Biochemist: The target is a histidine triad nucleotide-binding protein from Chloroflexota, and the binder is a minibinder of 63 residues.

The target's sequence is: MTKTSCILCEVAHGRAPGKIHYEDNDIAVFDNVLDWAPIMILFVPKEHISQKQLWQNKDLFHKISTLAVDIGNDICPDGFRLLSNFGSDGLQTQDHAHLHLLGGKRLGFYLNF

The starting design is: SRARRRELVRQARARFRAERRAAGLPADDDDYGALYLDDDTVRIYGIDSSGRVASATYRRPSQ

This is the structural model for those sequences.
Amino acid sequence: MTKTSCILCEVAHGRAPGKIHYEDNDIAVFDNVLDWAPIMILFVPKEHISQKQLWQNKDLFHKISTLAVDIGNDICPDGFRLLSNFGSDGLQTQDHAHLHLLGGKRLGFYLNF
Amino acid sequence: SRARRRELVRQARARFRAERRAAGLPADDDDYGALYLDDDTVRIYGIDSSGRVASATYRRPSQ
Repeated sequence: MTKTSCILCEVAHGRAPGKIHYEDNDIAVFDNVLDWAPIMILFVPKEHISQKQLWQNKDLFHKISTLAVDIGNDICPDGFRLLSNFGSDGLQTQDHAHLHLLGGKRLGFYLNF
Repeated sequence: SRARRRELVRQARARFRAERRAAGLPADDDDYGALYLDDDTVRIYGIDSSGRVASATYRRPSQ
């Protein structure tokens, strides 16, 4: 399959609309389409890799997580939440790896069954 | 504008690289990422082979 079937690939490479906050050769950071909080952004590897591949890649995951904390501290000085979803029960909807940053307000509890 | 942002980033990356060379740090990486803080302000990120992150913020002069 081509990368054109993956929306995260398309945004990360500038082939689809997205508000890009940060980019380098390996990573793009851009707004989530969801607006549950004033700040919802995605840290996305430009290569189409799985969530497992990202989290098990020592150098790339360290780079993404380090950037996420640094950017989070800058744009959300009162706090933020970082997360990734794995599998159906984790509500993963995109196979392309990504790390969420949520902030800009007091966030709710994790679960409310 | 995108053109203003690209030029700011280009100049900031060059300054970041020059400052790293002056400090005796590795400066051969051409993959310094850019965080757009606003239309006139960018933060440049360098990540070395050990995964350490260095960054610096550059502002376009007012006037």

Where do they meet?

Structural biologist: The site combines the target's H21 to E23 strand, the loop after it, and a helix bearing K63, T66, L67, D70, I71 and D74. The binder's first strand pairs with the target strand, while its second and third strands face the helix. Every structure and binding effect we discuss is computed, not measured.

Biochemist: What happens with Y36F, in the binder's first strand?

Structural biologist: It is predicted to weaken binding greatly. Y36 rests against the target's H21, and their backbones share a hydrogen bond. Phenylalanine lacks only the hydroxyl, yet this candidate cannot be placed reliably on the target. The old contacts don't explain so large a loss. The starting design remains the current lead.

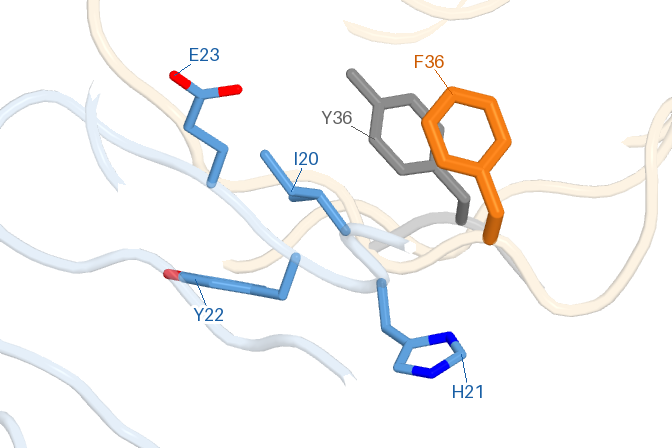
Y36F beside target residues I20, H21, Y22 and E23, with the old side chain in gray, the new one in orange and the target's residues in blue. Dashes in these pictures mark polar contacts in a single prediction; a bond that most other predictions lack is treated as absent in the text.

Biochemist: And R43K, in the second strand?

Structural biologist: Predicted affinity is lower, so arginine stays. R43 forms a salt bridge with D74 on the target helix. Lysine keeps the charge, which suggests that arginine's reach or its broad guanidinium group matters, but the new complex is too uncertain to show what lysine does.

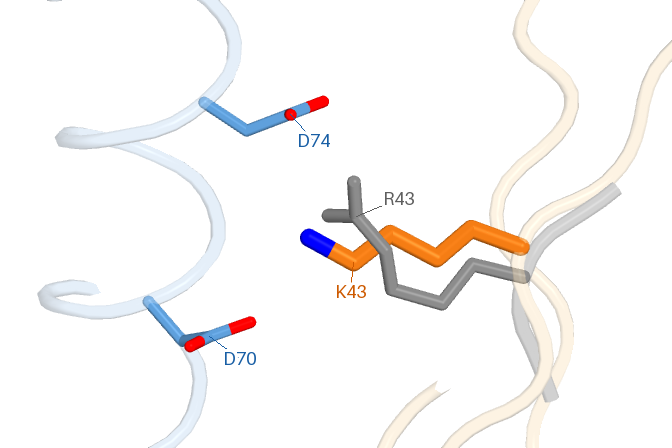
R43K with the target's D70 and D74.

Biochemist: How does Y45I fare, on the same strand?

Structural biologist: Computed binding goes up, and this candidate becomes the current lead. Tyrosine lies against the target's Y22, L67 and D70 and hydrogen-bonds to D70. Isoleucine keeps only the Y22 contact, while the binder's I47 gains one with the target's T66. Beta-branched residues suit strands, so the sheet may settle better, though the contacts alone don't account for the gain.

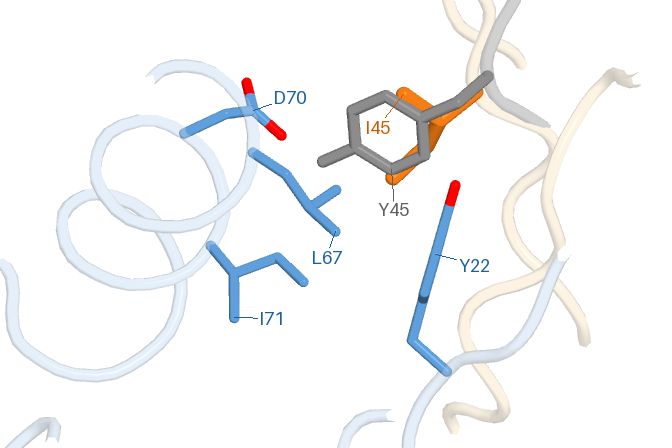
Y45I among target residues Y22, L67, D70 and I71.

Biochemist: With that carried forward, what about A34R?

Structural biologist: Predicted affinity is about the same. A34, in the first strand, pairs its backbone with the target's E23. Arginine preserves that bond, leans on E23 and adds a salt bridge to it. Meanwhile the binder's D31 moves off the target's D24 and loses its bond to the N25 backbone. Gains and losses may cancel, and alanine is kept.

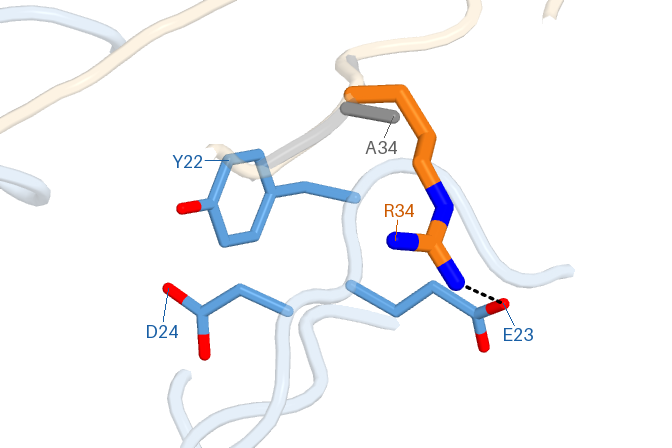
A34R alongside the target's Y22, E23 and D24.

Biochemist: What does Y36A do?

Structural biologist: Computed binding goes down sharply. In the current lead, Y36 touches the target's I20, H21 and E23 and hydrogen-bonds to E23, besides pairing with the H21 backbone. The alanine candidate has no dependable placement. A methyl group presumably cannot cover that stretch of strand as the ring does.

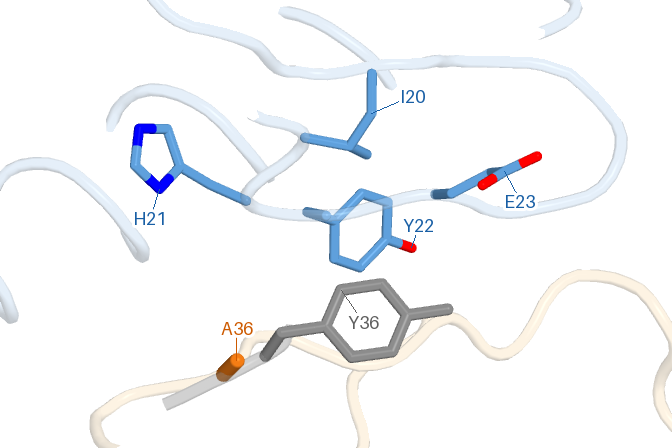
Y36A with target residues I20, H21, Y22 and E23.

Biochemist: And V53Y, in the third strand?

Structural biologist: That candidate is far inferior by the score. V53 sits against the target's D70 in the current lead, and with tyrosine there the binder's position becomes uncertain. The ring may be too bulky for the space between sheet and helix.

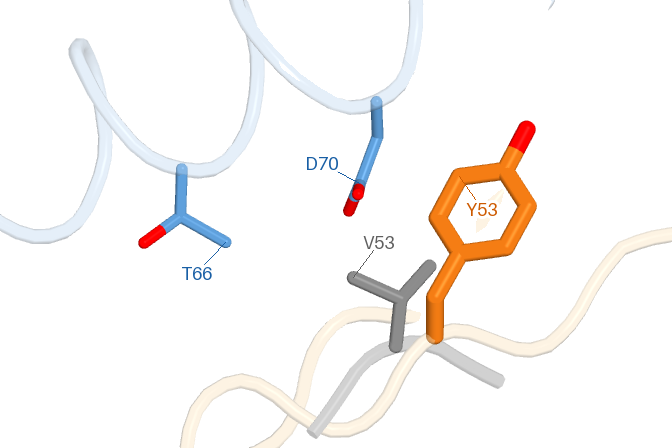
V53Y near the target's T66 and D70.

Biochemist: What about Y36F now that the binder carries I45?

Structural biologist: It is predicted to weaken binding. This time there is a complex to interpret: F36 keeps the backbone bond to the target's H21, but loses the packing against I20, H21 and E23 and the hydrogen bond to E23. I infer that the hydroxyl helps hold the ring against the strand. Tyrosine stays.

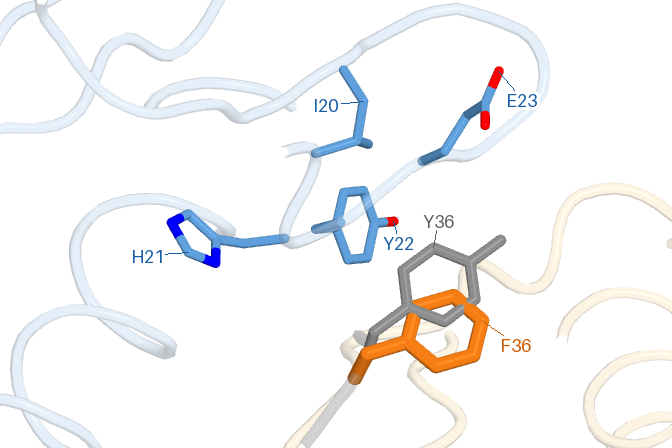
Y36F shown with I20, H21, Y22 and E23 of the target.

Biochemist: How does I47T compare, in the second strand?

Structural biologist: Predicted affinity is much lower. I47 nestles against T66 and L67 on the target helix, whereas the threonine candidate yields no trustworthy arrangement. Both residues are beta-branched, but threonine is smaller and polar, so it probably covers this hydrophobic patch poorly.

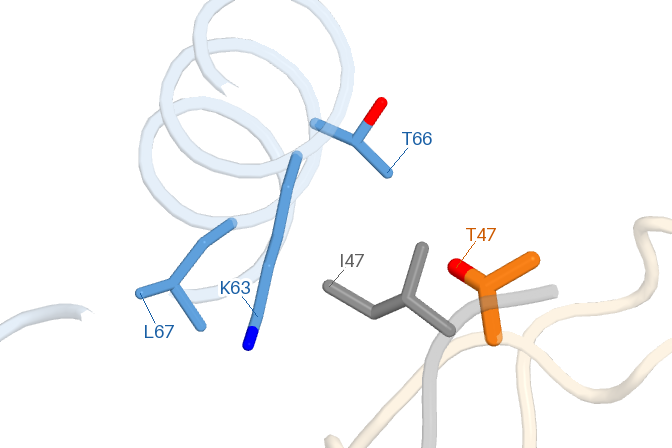
I47T laid onto the earlier design's pose, with target residues K63, T66 and L67.

Biochemist: And D31N, in the loop before the first strand?

Structural biologist: This edit is predicted to strengthen binding, and it joins Y45I in the current lead. D31 has a salt bridge to the target's K63, but lies close to the acidic D24 and D26. Asparagine retains the contacts with D24 and N25, including the hydrogen bonds to N25, and adds a hydrogen bond to D26. Relief from charge repulsion seems to outweigh the lost salt bridge.

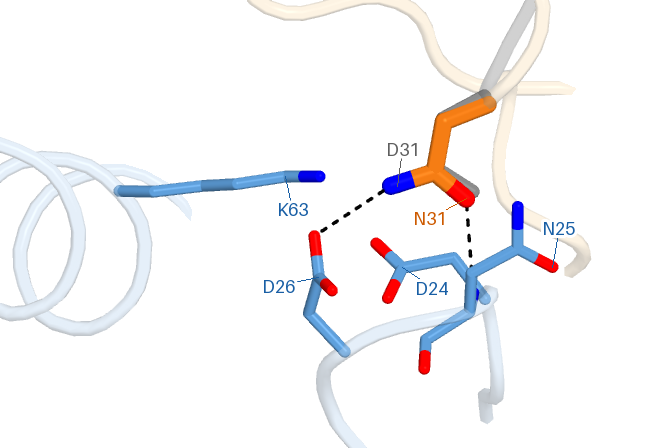
D31N among the target's D24, N25, D26 and K63.

Biochemist: What comes of G33L, in the first strand?

Structural biologist: Computed binding drops steeply. G33 only grazes the target's Y22, E23 and D24, and the leucine candidate cannot be positioned with confidence. Glycine may matter here because it takes up so little room, letting the two strands approach each other.

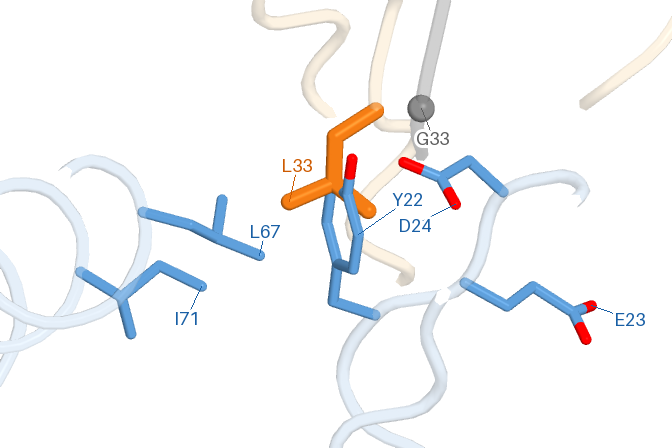
G33L overlaid on the earlier design's pose, with target residues Y22, E23, D24, L67 and I71.

Biochemist: How about two edits together, L35W/I45W?

Structural biologist: The pair is superior by the score, and both enter the current lead. In the first strand, L35 contacts the target's H21, Y22 and I71, whereas W35 lies along the helix at D70, I71 and D74. Where I45 meets only Y22, W45 also reaches K63, T66 and L67 and hydrogen-bonds to D70.

Elsewhere, the binder's Y36 gains packing against E23, and its I47 against K63, while its N31 gives up packing against D24 and N25 and a hydrogen bond to N25. The broad indole rings probably cover the helix more fully, but this comparison cannot divide the credit between them.

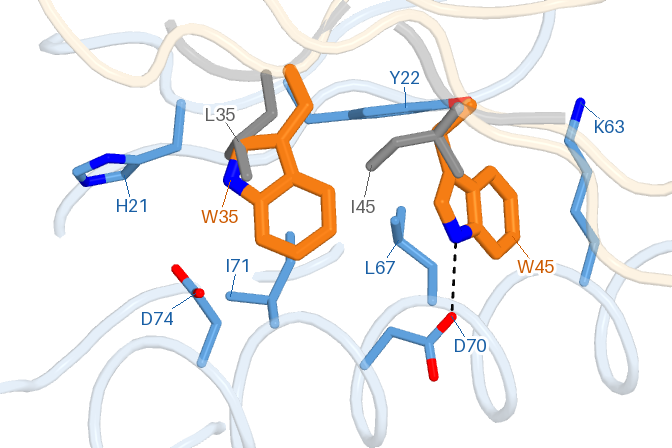
L35W/I45W with the target's H21, Y22, K63, L67, D70, I71 and D74.

Biochemist: What is the effect of N31H on that design?

Structural biologist: Predicted affinity is far lower. N31 now makes a backbone hydrogen bond with the target's K63, while histidine merely brushes D24 and K63. The binder's Y36 also loses contact with I20, and its I47 with T66. Accommodating the ring may shift the binder across the whole site, so its cost need not be local.

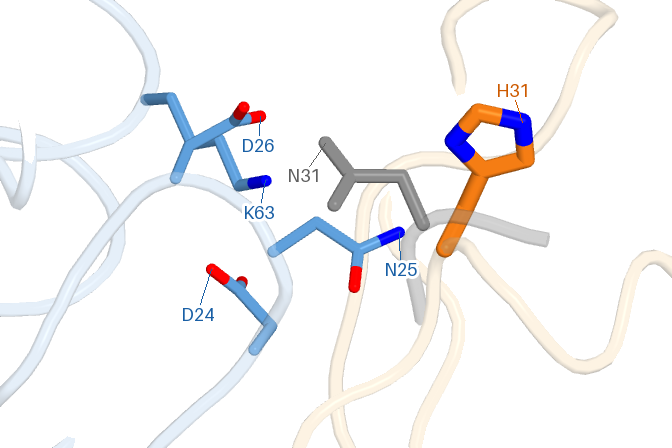
N31H beside target residues D24, N25, D26 and K63.

Biochemist: And D30S, next door in the loop?

Structural biologist: Computed binding rises, making this the current lead. D30 hardly reaches the target's N25, whereas S30 makes a backbone hydrogen bond with it. A small, neutral residue may let the binder's loop draw closer to this acidic part of the target.

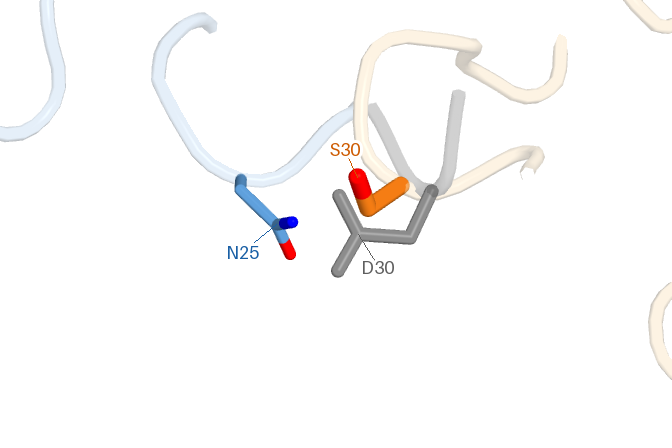
D30S with the target's N25.

Biochemist: What does G33F/R43I give?

Structural biologist: A candidate that is much inferior by the score. In the current lead, G33 has a backbone hydrogen bond with the target's Y22, and R43 makes only glancing contact with D74. No reliable complex emerges with both replaced. Crowding at position 33 would fit the leucine result, but losing the arginine could contribute too.

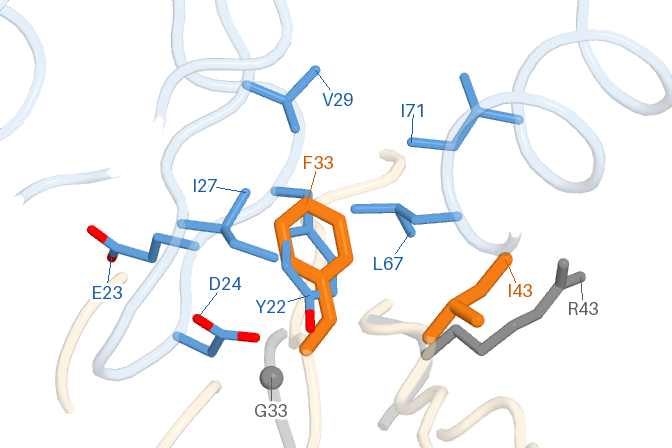
G33F/R43I laid onto the earlier design's pose, with target residues Y22, E23, D24, I27, V29, L67 and I71.

Biochemist: And N31F/Y36F?

Structural biologist: Together they are predicted to weaken binding severely. N31 supplies the backbone bond with the target's K63, and Y36 covers I20, H21 and E23 and hydrogen-bonds to E23. The new contacts are unknown because the placement is doubtful. Y36F alone is unfavorable in earlier designs, so I cannot say how much N31F adds.

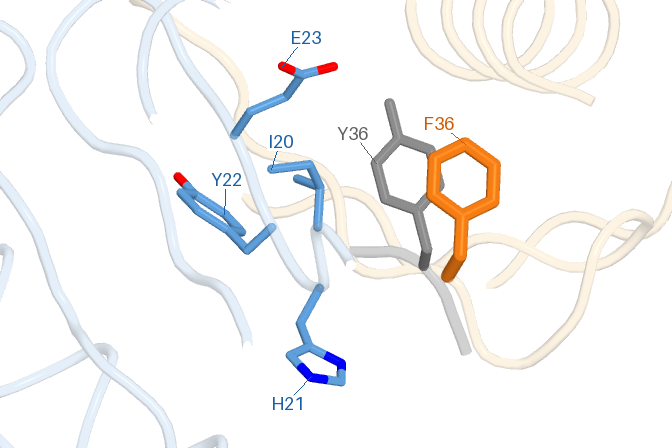
Y36F overlaid on the earlier design's pose, with the target's I20, H21, Y22 and E23.

Biochemist: How does S30L fare?

Structural biologist: Computed binding goes down a long way. S30 has its backbone bond with the target's N25, while the leucine candidate finds no convincing fit. Leucine is uncharged too, so removing aspartate's charge is apparently not enough. Serine's small size or polarity probably suits this loop.

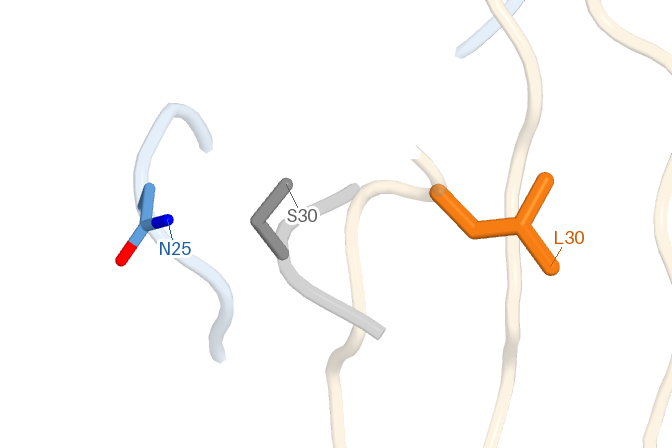
S30L laid onto the earlier design's pose, beside target residue N25.

Biochemist: What about W45Y?

Structural biologist: Predicted affinity is much lower. Tyrosine still touches the target's Y22 and L67, but trades K63 and T66 for I71 and hydrogen-bonds to D74 instead of D70. The binder's S30, N31 and G33 lose their backbone bonds with N25, K63 and Y22 respectively, and N31 returns to the target's D24 and N25. Since W35 is unchanged, this isolates a contribution from W45, which may set the binder's position against both helix and loop.

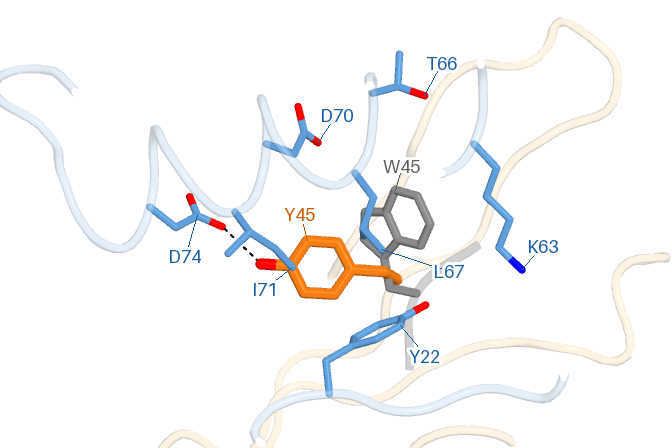
W45Y among target residues Y22, K63, T66, L67, D70, I71 and D74.

Biochemist: Which design comes out best overall?

Structural biologist: The one carrying D30S/D31N/L35W/Y45W relative to the start. Its predicted affinity is far higher than the starting design's, and its interface is modelled with confidence.

Its sequence is: SRARRRELVRQARARFRAERRAAGLPADDSNYGAWYLDDDTVRIWGIDSSGRVASATYRRPSQ

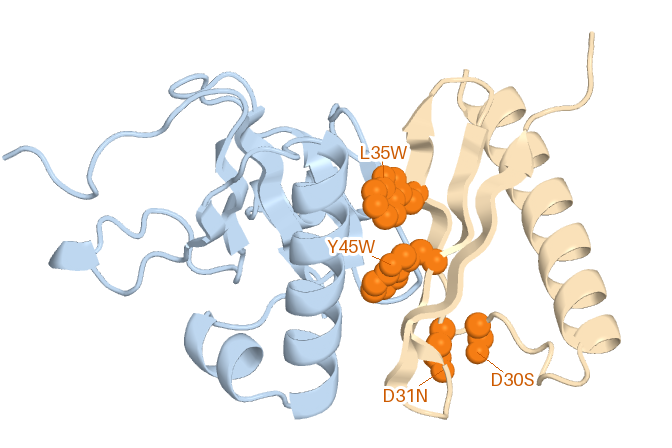
The whole final complex, with the target in pale blue, the binder in pale orange and the side chains that differ from the start as orange spheres.

Biochemist: So what does this target want from a binder?

Structural biologist: The predictions favor a paired strand next to broad hydrophobic cover for the helix. Binder residues G33, A34 and Y36 make backbone bonds along the target's H21 to E23, with glycine preferred at 33 and tyrosine, hydroxyl included, at 36. Against the helix, they favor tryptophan at binder position 45 and isoleucine at 47, accompanied by W35, whose separate contribution is unknown. Facing the target's acidic loop, they favor modest, neutral polar side chains: serine at 30 and asparagine at 31.

They argue against bulk at binder positions 33 and 53, leucine at 30, histidine at 31, lysine in place of R43 and threonine at 47. Nor do they reward salt bridges automatically: adding one at 34 leaves computed binding about level, while giving one up at 31, near the target's acidic residues, comes with a predicted gain.